Designing a minibinder for a Streptomyces DUF6545 domain

The binder covers a stretch of target helix that mixes charged and nonpolar side chains, together with a proline-containing loop on one side and a glycine-rich loop on the other. The target is the DUF6545 domain-containing protein of Streptomyces sp. WAC 06725, and the binder has 63 residues. All structures and effects on binding described here are computed, and none has been tested by experiment.

Target sequence: MGPVEPLPRLPAAAPLWDALRRATPQIVLPTRPPWWDIDLRLTRRLAEINDGRLALRSYTDARITEAAWREGHRHGLKDDELAAVVEAARLKAAAAAKISGARPVSPLSAAPEAGGGADGASELAWLCRIAYAFVHSPVVEGVQPATGTAPSSEGARTT

Starting binder: MKKYITFREAEKLMIEYFETYPSIDEAVEELKKFFKQVATEEYYQRILRYLKVFARYWVKVNQ

This is the structural model for those sequences.
């Protein structure tokens, strides 16, 4: 619970970072950190994710976040788990909207994104929870507007 | 005036200050004053964490 190793969770945030980078490539900071500067590499990844979350606020659809909140609550999610699912759903829909060329749906106030705590370790843990939900949550997938295709439990093939 | 600055914008400003001020300590103090004016308190704390790490990196690679 005290100080944690600086990078044990950085790869866990990679799927979220990657999705934000694809939707908002301007978040990639121009100074390339050297491999040996672990603190800078971590801090820059957090900064890039935060800039991506900020950039996508103009593409946030409140109907998606409201649906994610209701569906997550219906699935028994609470507190940080529910909040992470709601934020992941927001980001996934906003990223997809931006990539597809959709018009911004809500002007965003200048305020930065809420949540994640003040210190770096708490922020990383929060973003990793969002990243996990982003990849794995059926609530996140279920509220996406582009997921109208009925899933099939048949046809899975192994190679 | 905006109440926030992106980290991308903040890094560009940090580089400018580090290249123009006679010492990194002076540049950092002026950057803190500027960021406090343009960011909410919560966001300012995130920028300060970044500034601390970036200044340390800057000193190391330009030393």
């Amino acid at each position: 619970m005290g100080p944690v190793e600086p990078l044990p969770r950085l790869p866990a945030a990679a799927p979220l970072w990657d999705a934000l980078r694809r939707a908002t490539p301007q978040i990639v900071l121009p100074t390339r950190p050297p491999w040996w500067d672990i603190d800078l590499r971590l801090t820059r990844r957090l900064a890039e994710i935060n800039d991506g979350r900020l950039a996508l606020r103009s593409y946030t659809d409140a109907r998606i976040t409201e649906a994610a909140w209701r569906e997550g609550h219906r699935h028994g999610l609470k507190d940080d788990e529910l909040a992470a699912v709601v934020e992941a759903a927001r980001l996934k829909a906003a990223a997809a909207a931006k990539i597809s060329g959709a018009r911004p749906v809500s002007p965003l106030s200048a305020a930065p994104e809420a949540g994640g705590g003040a210190d770096g370790a708490s922020e990383l843990a929060w973003l990793c929870r969002i990243a996990y939900a982003f990849v794995h949550s059926p609530v996140v997938e279920g509220v996406q507007p582009a997921t109208g295709t009925a899933p099939s439990s048949e046809g899975a093939r192994t190679t | 005036m905006k109440k926030y600055i992106t980290f991308r914008e903040a890094e560009k400003l940090m580089i400018e200050y580090f290249e123009t001020y006679p010492s990194i300590d002076e540049a950092v103090e002026e950057l803190k004053k500027f960021f406090k004016q343009v960011a909410t308190e919560e966001y300012y704390q995130r920028i300060l964490r970044y500034l601390k790490v970036f200044a340390r990196y800057w000193v190391k690679v330009n030393q």

In the starting model, the binder's first helix sets Phe7 against target Ala47, Asn50 and Asp51, while its Arg8 and Glu11 reach the target segment from Gln26 to Thr31. The third helix lays Tyr50, Val53 and Tyr57 along the target helix and neighboring loop, with Arg46 and Arg49 facing the glycine-rich loop. Each round makes replacements in the binder, starting from the best design so far, and is judged against that design.

With Arg49Pro + Phe54Met, the binder is predicted to bind much less avidly. No reliable binding pose emerges. Binder Arg49 normally forms a salt bridge with target Glu123 and a hydrogen bond to the Ala118 backbone, while Phe54 rests on target Thr31. Proline can make neither of those polar contacts and tends to disrupt helices, so it is the likelier culprit.

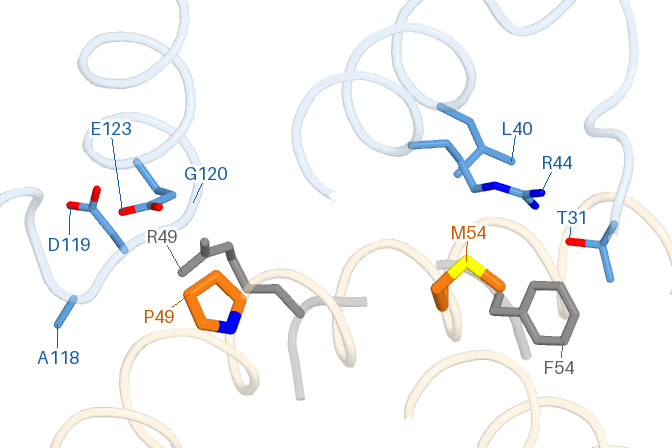
Arg49Pro + Phe54Met near target Thr31, Ala118 and Glu123, with old side chains gray, new ones orange and target residues blue. These views use one predicted model apiece and draw its polar contacts as dashes; some don't hold up in repeat predictions, and the text doesn't count them.

Incorporating Phe7Leu + Arg8Leu + Arg46Ala is expected to reduce affinity. Binder Leu7 still packs on the target helix, but Leu8 gives up hydrogen bonds to target Gln26, Val28 and Asp51, and Ala46 loses one to Gly115. New contacts from binder Tyr43 to target Asp51 and Leu54 apparently do not compensate.

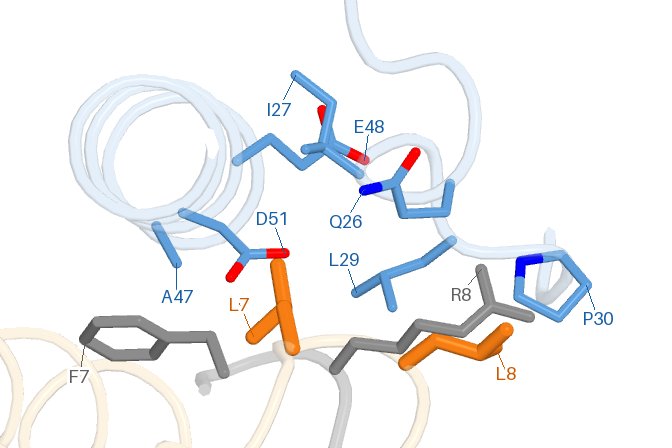
Phe7Leu and Arg8Leu beside target Gln26, Leu29, Ala47 and Asp51.

The Glu42Asn + Phe54Gln + Lys60Ile variant's modeled engagement with the target fades. Its placement is uncertain. Binder Glu42 only grazes the target, so the more plausible costs are losing the Phe54 ring against target Thr31 and the long Lys60 chain against target Trp36.

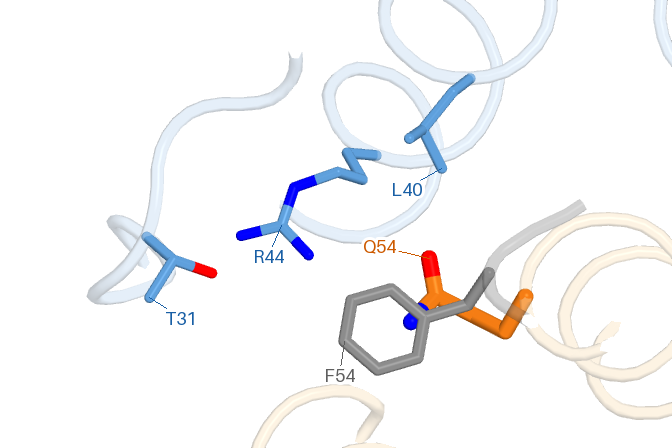
Phe54Gln beside target Thr31, Leu40 and Arg44.

The thing to know about Arg8Lys + Glu11Arg is that it greatly weakens the predicted interaction. The model cannot settle on a complex. Binder Glu11 pairs with target Arg44 and hydrogen-bonds to Thr31, and an arginine here would put like charges together. Lysine at position 8 also offers fewer hydrogen-bond donors than arginine.

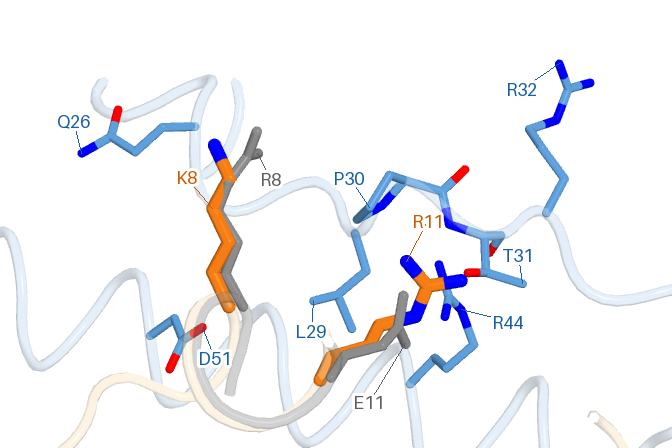
Arg8Lys + Glu11Arg laid onto the earlier design's pose, near target Gln26, Thr31 and Arg44.

Through Tyr4Leu + Val53Glu, the binder's computed affinity falls. Binder Leu4 keeps the contact with target Leu54. Glu53, however, touches only target Thr43, where valine also meets Asp39 and Leu40, and the salt bridge from binder Arg56 to Asp39 disappears. A carboxylate so near that aspartate is probably unwelcome.

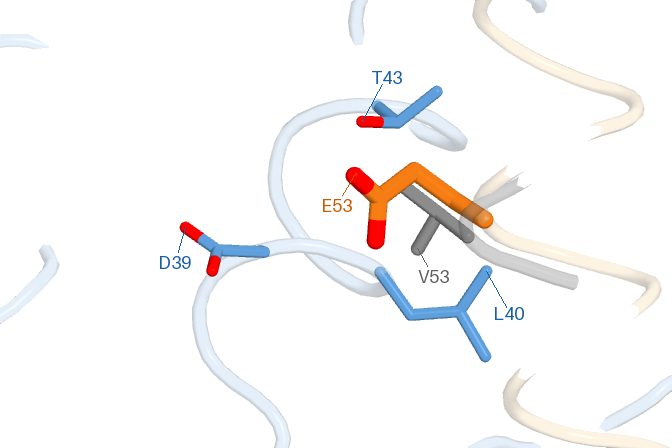
Val53Glu beside target Asp39, Leu40 and Thr43.

With Phe7Trp + Glu11Leu, the binder is expected to hold the target far less avidly. No dependable pose is found. Leucine cannot reproduce the glutamate's bonds to target Thr31 and Arg44, and tryptophan may be too bulky against target Ala47 and Asp51.

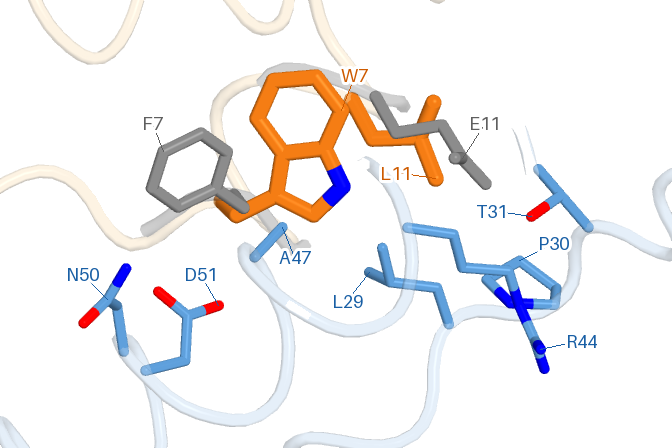
Phe7Trp + Glu11Leu near target Thr31, Arg44, Ala47 and Asp51.

Incorporating Phe7Val + Glu11Asp + Thr40Asn is predicted to lower affinity. The docking is again unresolved. Aspartate keeps the charge but may be too short to bridge target Thr31 and Arg44, and valine is a poorer helix former than phenylalanine. Binder Thr40 has no steady target contact to lose.

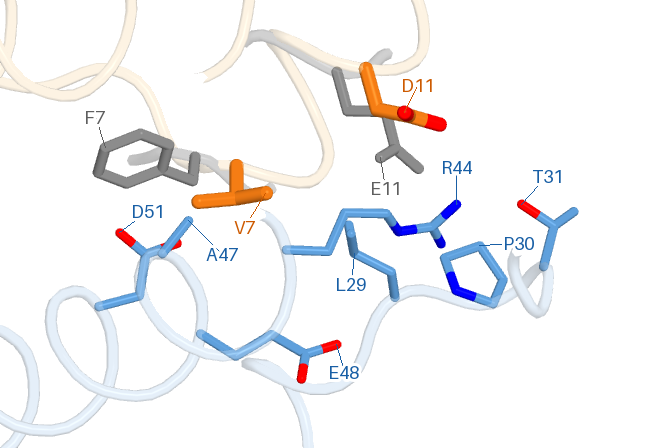
Phe7Val and Glu11Asp near target Thr31, Arg44, Ala47 and Asp51.

The Glu11Tyr + Arg46Glu + Val53Leu variant's predicted engagement fades sharply. There is no trustworthy pose to inspect. The replacements remove the salt bridge to target Arg44, enlarge a side chain already against target Thr43, and reverse a charge facing the loop near target Glu113 and Glu123. Repulsion there is plausible, but the effects cannot be separated.

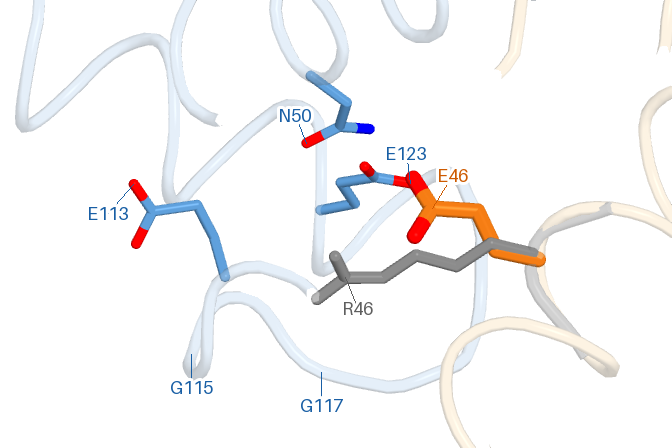
Arg46Glu laid onto the earlier design's pose, near target Glu113, Gly115 and Glu123.

The thing to know about Glu11Tyr + Tyr50Phe is that it strengthens the modeled interaction. Binder Tyr11 trades the salt bridge and the Thr31 bond for packing on target Leu29 and Pro30, with hydrogen bonds to the Pro30 backbone and Arg44. Phe50 loses its hydrogen bond to target Arg44 but keeps its packing on Leu29, Thr43, Arg44 and Ala47. Binder Arg8 releases target Val28. Tyrosine seems to suit a spot that offers both nonpolar surface and polar partners, which suggests that the previous round suffered from its other replacements. This pair is carried forward in the best design so far.

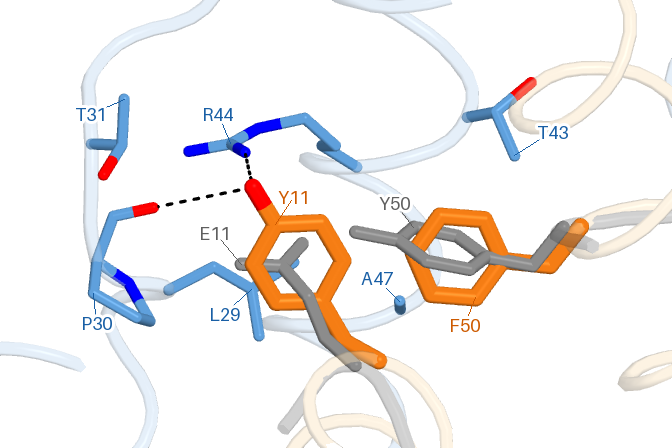
Glu11Tyr + Tyr50Phe beside target Leu29, Pro30, Thr43, Arg44 and Ala47.

Through Tyr57Ala + Lys60Gln, predicted affinity falls steeply. The binder no longer has a well-defined position. Its Tyr57 ring covers target Pro34 and Leu40, which alanine is too small to do, and glutamine shortens the chain lying on target Trp36. Together they probably loosen this end of the third helix.

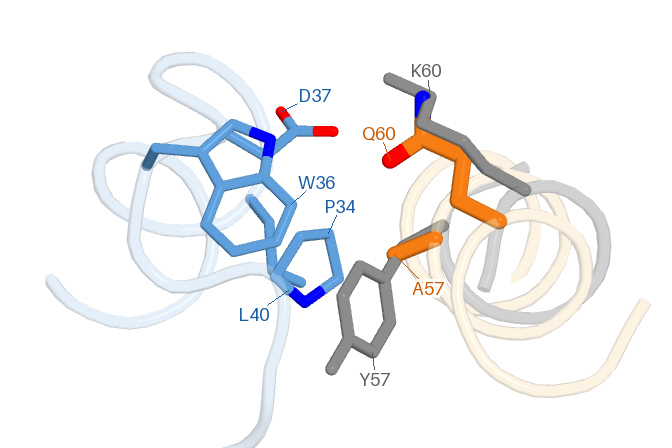
Tyr57Ala + Lys60Gln near target Pro34, Trp36 and Leu40.

With Glu42Arg + Phe50Val + Lys60Leu, the modeled binder may well bind less avidly. Binder Val50 reaches only target Thr43, leaving Leu29, Arg44 and Ala47, and Leu60 comes away from target Trp36. Binder Arg42 gains a hydrogen bond to the target Ala114 backbone, Phe54 meets Leu29 and Arg56 pairs with Asp37, but the lost packing appears to matter more.

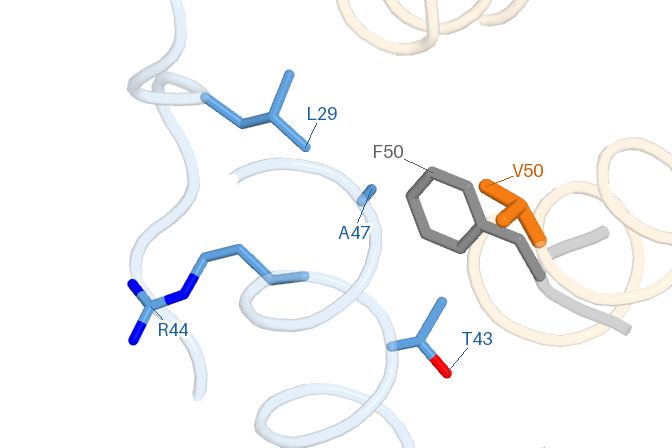
Phe50Val beside target Leu29, Thr43, Arg44 and Ala47.

Incorporating Thr6Arg + Tyr11Ser + Tyr57Asn is expected to cut affinity severely. No convincing complex forms. Binder Thr6 makes only slight contact, whereas the tyrosines cover target Pro30 and Pro34. Aromatic rings pack well on proline, and small polar side chains would leave both exposed.

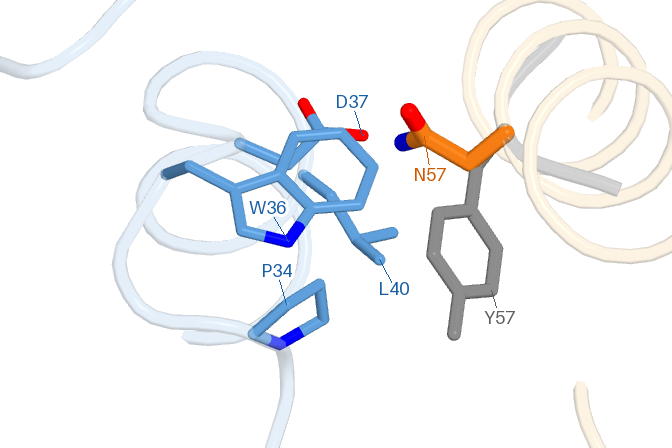
Tyr57Asn laid onto the earlier design's pose, near target Pro34, Trp36 and Leu40.

The Arg8Asn + Arg46Gln + Phe50Trp variant's computed engagement drops greatly. Its pose is unreliable. In the best design so far, binder Arg46 bonds to target Asn50 and the Glu113 backbone and pairs with Glu123, despite lying near target Arg53. Glutamine forfeits that salt bridge, asparagine may not reach target Gln26, and tryptophan may overfill the space around target Thr43 and Ala47.

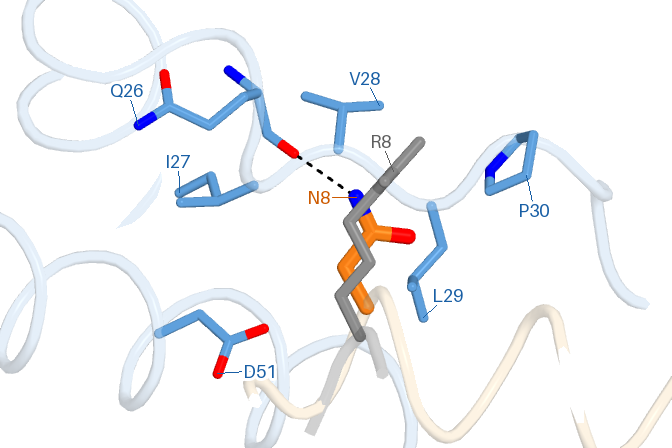
Arg8Asn beside target Gln26, Val28, Leu29 and Asp51.

The thing to know about Phe7Arg + Arg46Gln is that it markedly weakens the predicted interaction. Once more the placement is in doubt. The salt bridge from binder position 46 to target Glu123 is again impossible, and a long charged chain replaces the ring on target Ala47. Either could be responsible.

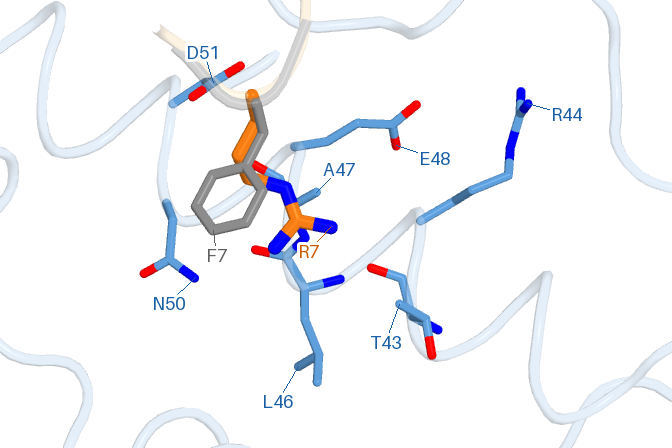
Phe7Arg laid onto the earlier design's pose, near target Arg44, Ala47 and Asp51.

Through Arg8Leu + Glu42Lys, modeled affinity holds about steady. Binder Leu8 loses the hydrogen bond to target Gln26 but keeps the packing on Leu29 and the backbone bond to Asp51. Lys42 moves from target Ala114 to Gly116 and Gly117, while binder Arg46 adds contacts with target Gly115 and Glu123, and Phe54 with Thr43. Gains may offset the loss, but arginine at position 8 is evidently not indispensable. The pair is not kept.

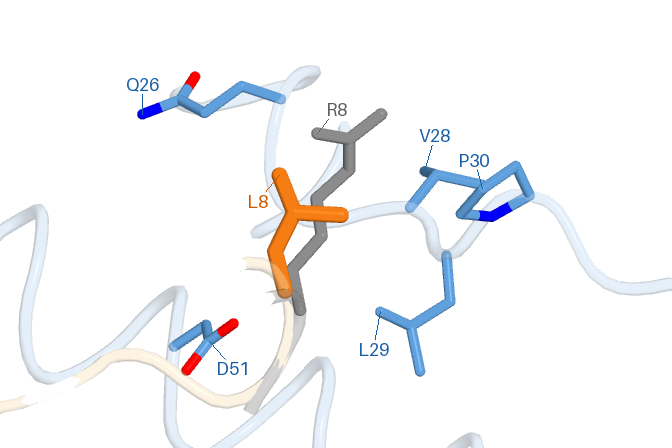
Arg8Leu beside target Gln26, Leu29, Pro30 and Asp51.

With Phe7Leu + Glu42Ile + Phe50Tyr, the binder is predicted to bind far less avidly. No credible pose results, and the earlier contacts do not explain why, since Leu7 and Tyr50 have each docked before. Tyr50 may be less compatible with binder Tyr11, as both would seek target Arg44, but that is conjecture.

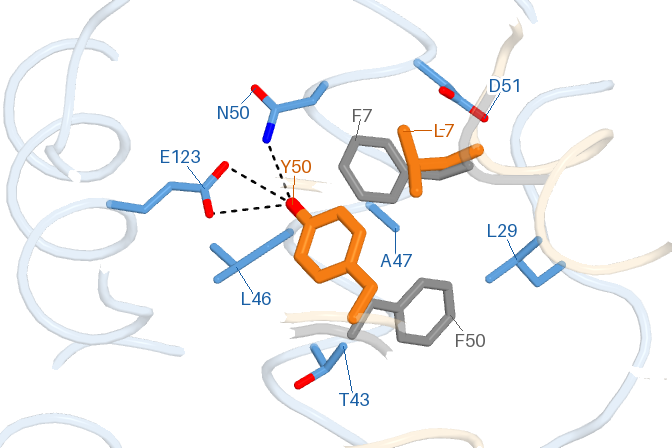
Phe7Leu and Phe50Tyr near target Leu29, Thr43, Ala47 and Asp51.

Incorporating Arg8Ile + Tyr11Lys is expected to reduce affinity greatly. The model finds no clear way to dock the variant. Lysine removes the ring from target Leu29 and Pro30 and brings a positive charge toward Arg44, much as Glu11Arg does. Isoleucine also cannot bond to target Gln26.

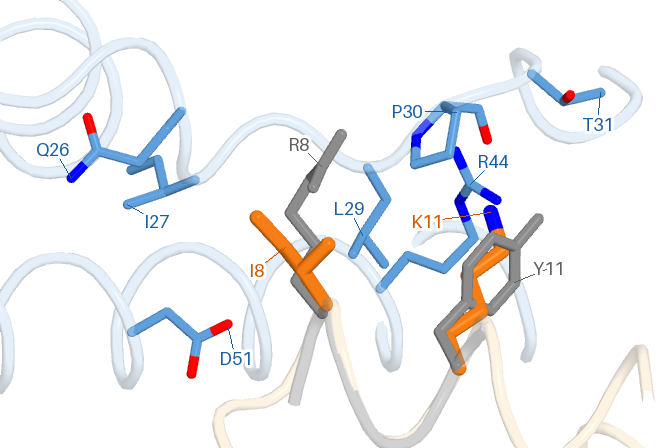
Arg8Ile + Tyr11Lys laid onto the earlier design's pose, near target Gln26, Pro30 and Arg44.

The Phe7Gly + Ile47Leu + Val53Ala variant's predicted engagement intensifies. Binder Gly7 gives up all of the ring's packing but keeps the backbone hydrogen bond to target Asp51. Ala53 stays on target Asp39 and Thr43 while leaving Leu40, and binder Arg46 now packs on target Glu123. Binder position 47 has no steady target contact before or after. Smaller side chains might let the helices seat more comfortably, though the contacts alone do not explain the gain. All three replacements pass into the best design so far.

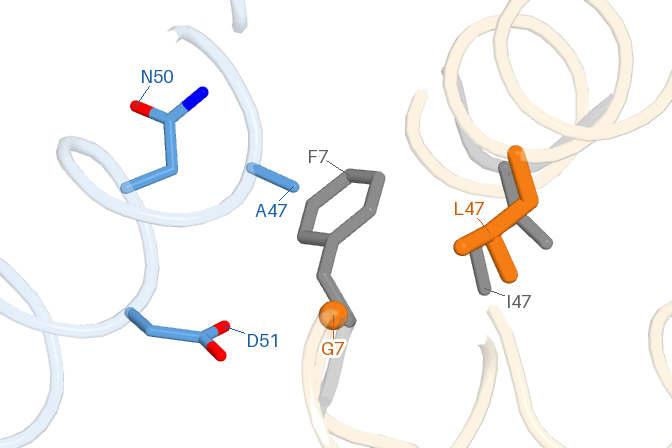
Phe7Gly and Ile47Leu, with target Ala47, Asn50 and Asp51.

The thing to know about Gly7Ala + Lys60Gly is that it strongly weakens the computed interaction. Binder Ala7 keeps the bond to target Asp51 and adds packing on Ala47, and Ala53 regains target Leu40. However, Gly60 loses target Trp36, and so does binder Val61. Uncovering that tryptophan, perhaps with glycine fraying the helix end, is the likelier cause.

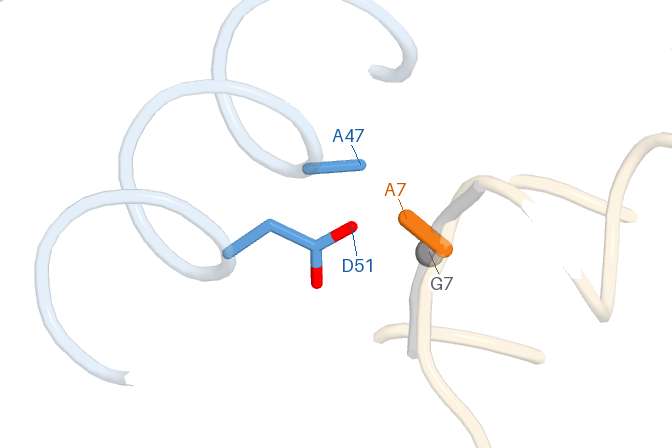
Gly7Ala beside target Ala47 and Asp51.

The best design overall carries Phe7Gly + Glu11Tyr + Ile47Leu + Tyr50Phe + Val53Ala. It is predicted to bind far better than the starting design, and its interface is modeled with confidence.

Final binder: MKKYITGREAYKLMIEYFETYPSIDEAVEELKKFFKQVATEEYYQRLLRFLKAFARYWVKVNQ

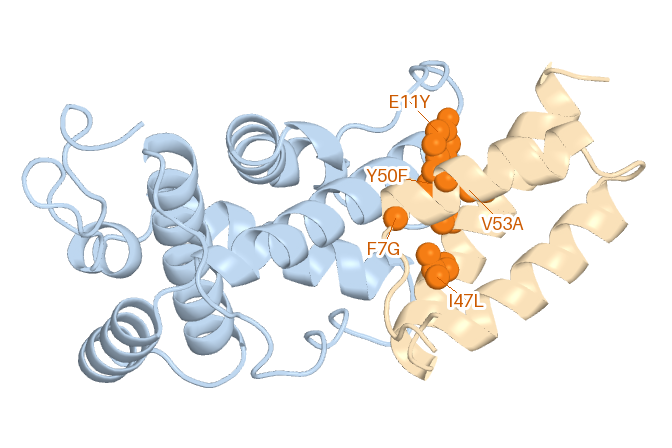
The whole final complex, with the target pale blue, the binder pale orange and side chains that differ from the start as orange spheres.

Because the replacements come in groups, the preferences at single positions are inferences. The predictions favor aromatic side chains at the heart of the interface: binder Tyr11 on target Leu29 and Pro30 with a hydrogen bond to Arg44, Phe50 on target Leu29, Thr43, Arg44 and Ala47, and Tyr57 on target Pro34 and Leu40. Binder Phe54 also covers target Leu40, and Lys60 and Val61 cover Trp36.

Around that core, they favor arginines facing the target's acids, with binder Arg46 and Arg49 at Glu123 and Arg56 at Asp39. The binder backbone at positions 7 and 8 should keep its hydrogen bonds to target Asp51. Glycine at 7 and alanine at 53 suffice, and position 8 takes arginine or, in one setting, leucine. The models argue against a positive charge at binder position 11, an acid at 46 or 53, proline at 49, small side chains in place of the rings at 11, 50 and 57, and changes that leave target Trp36 uncovered.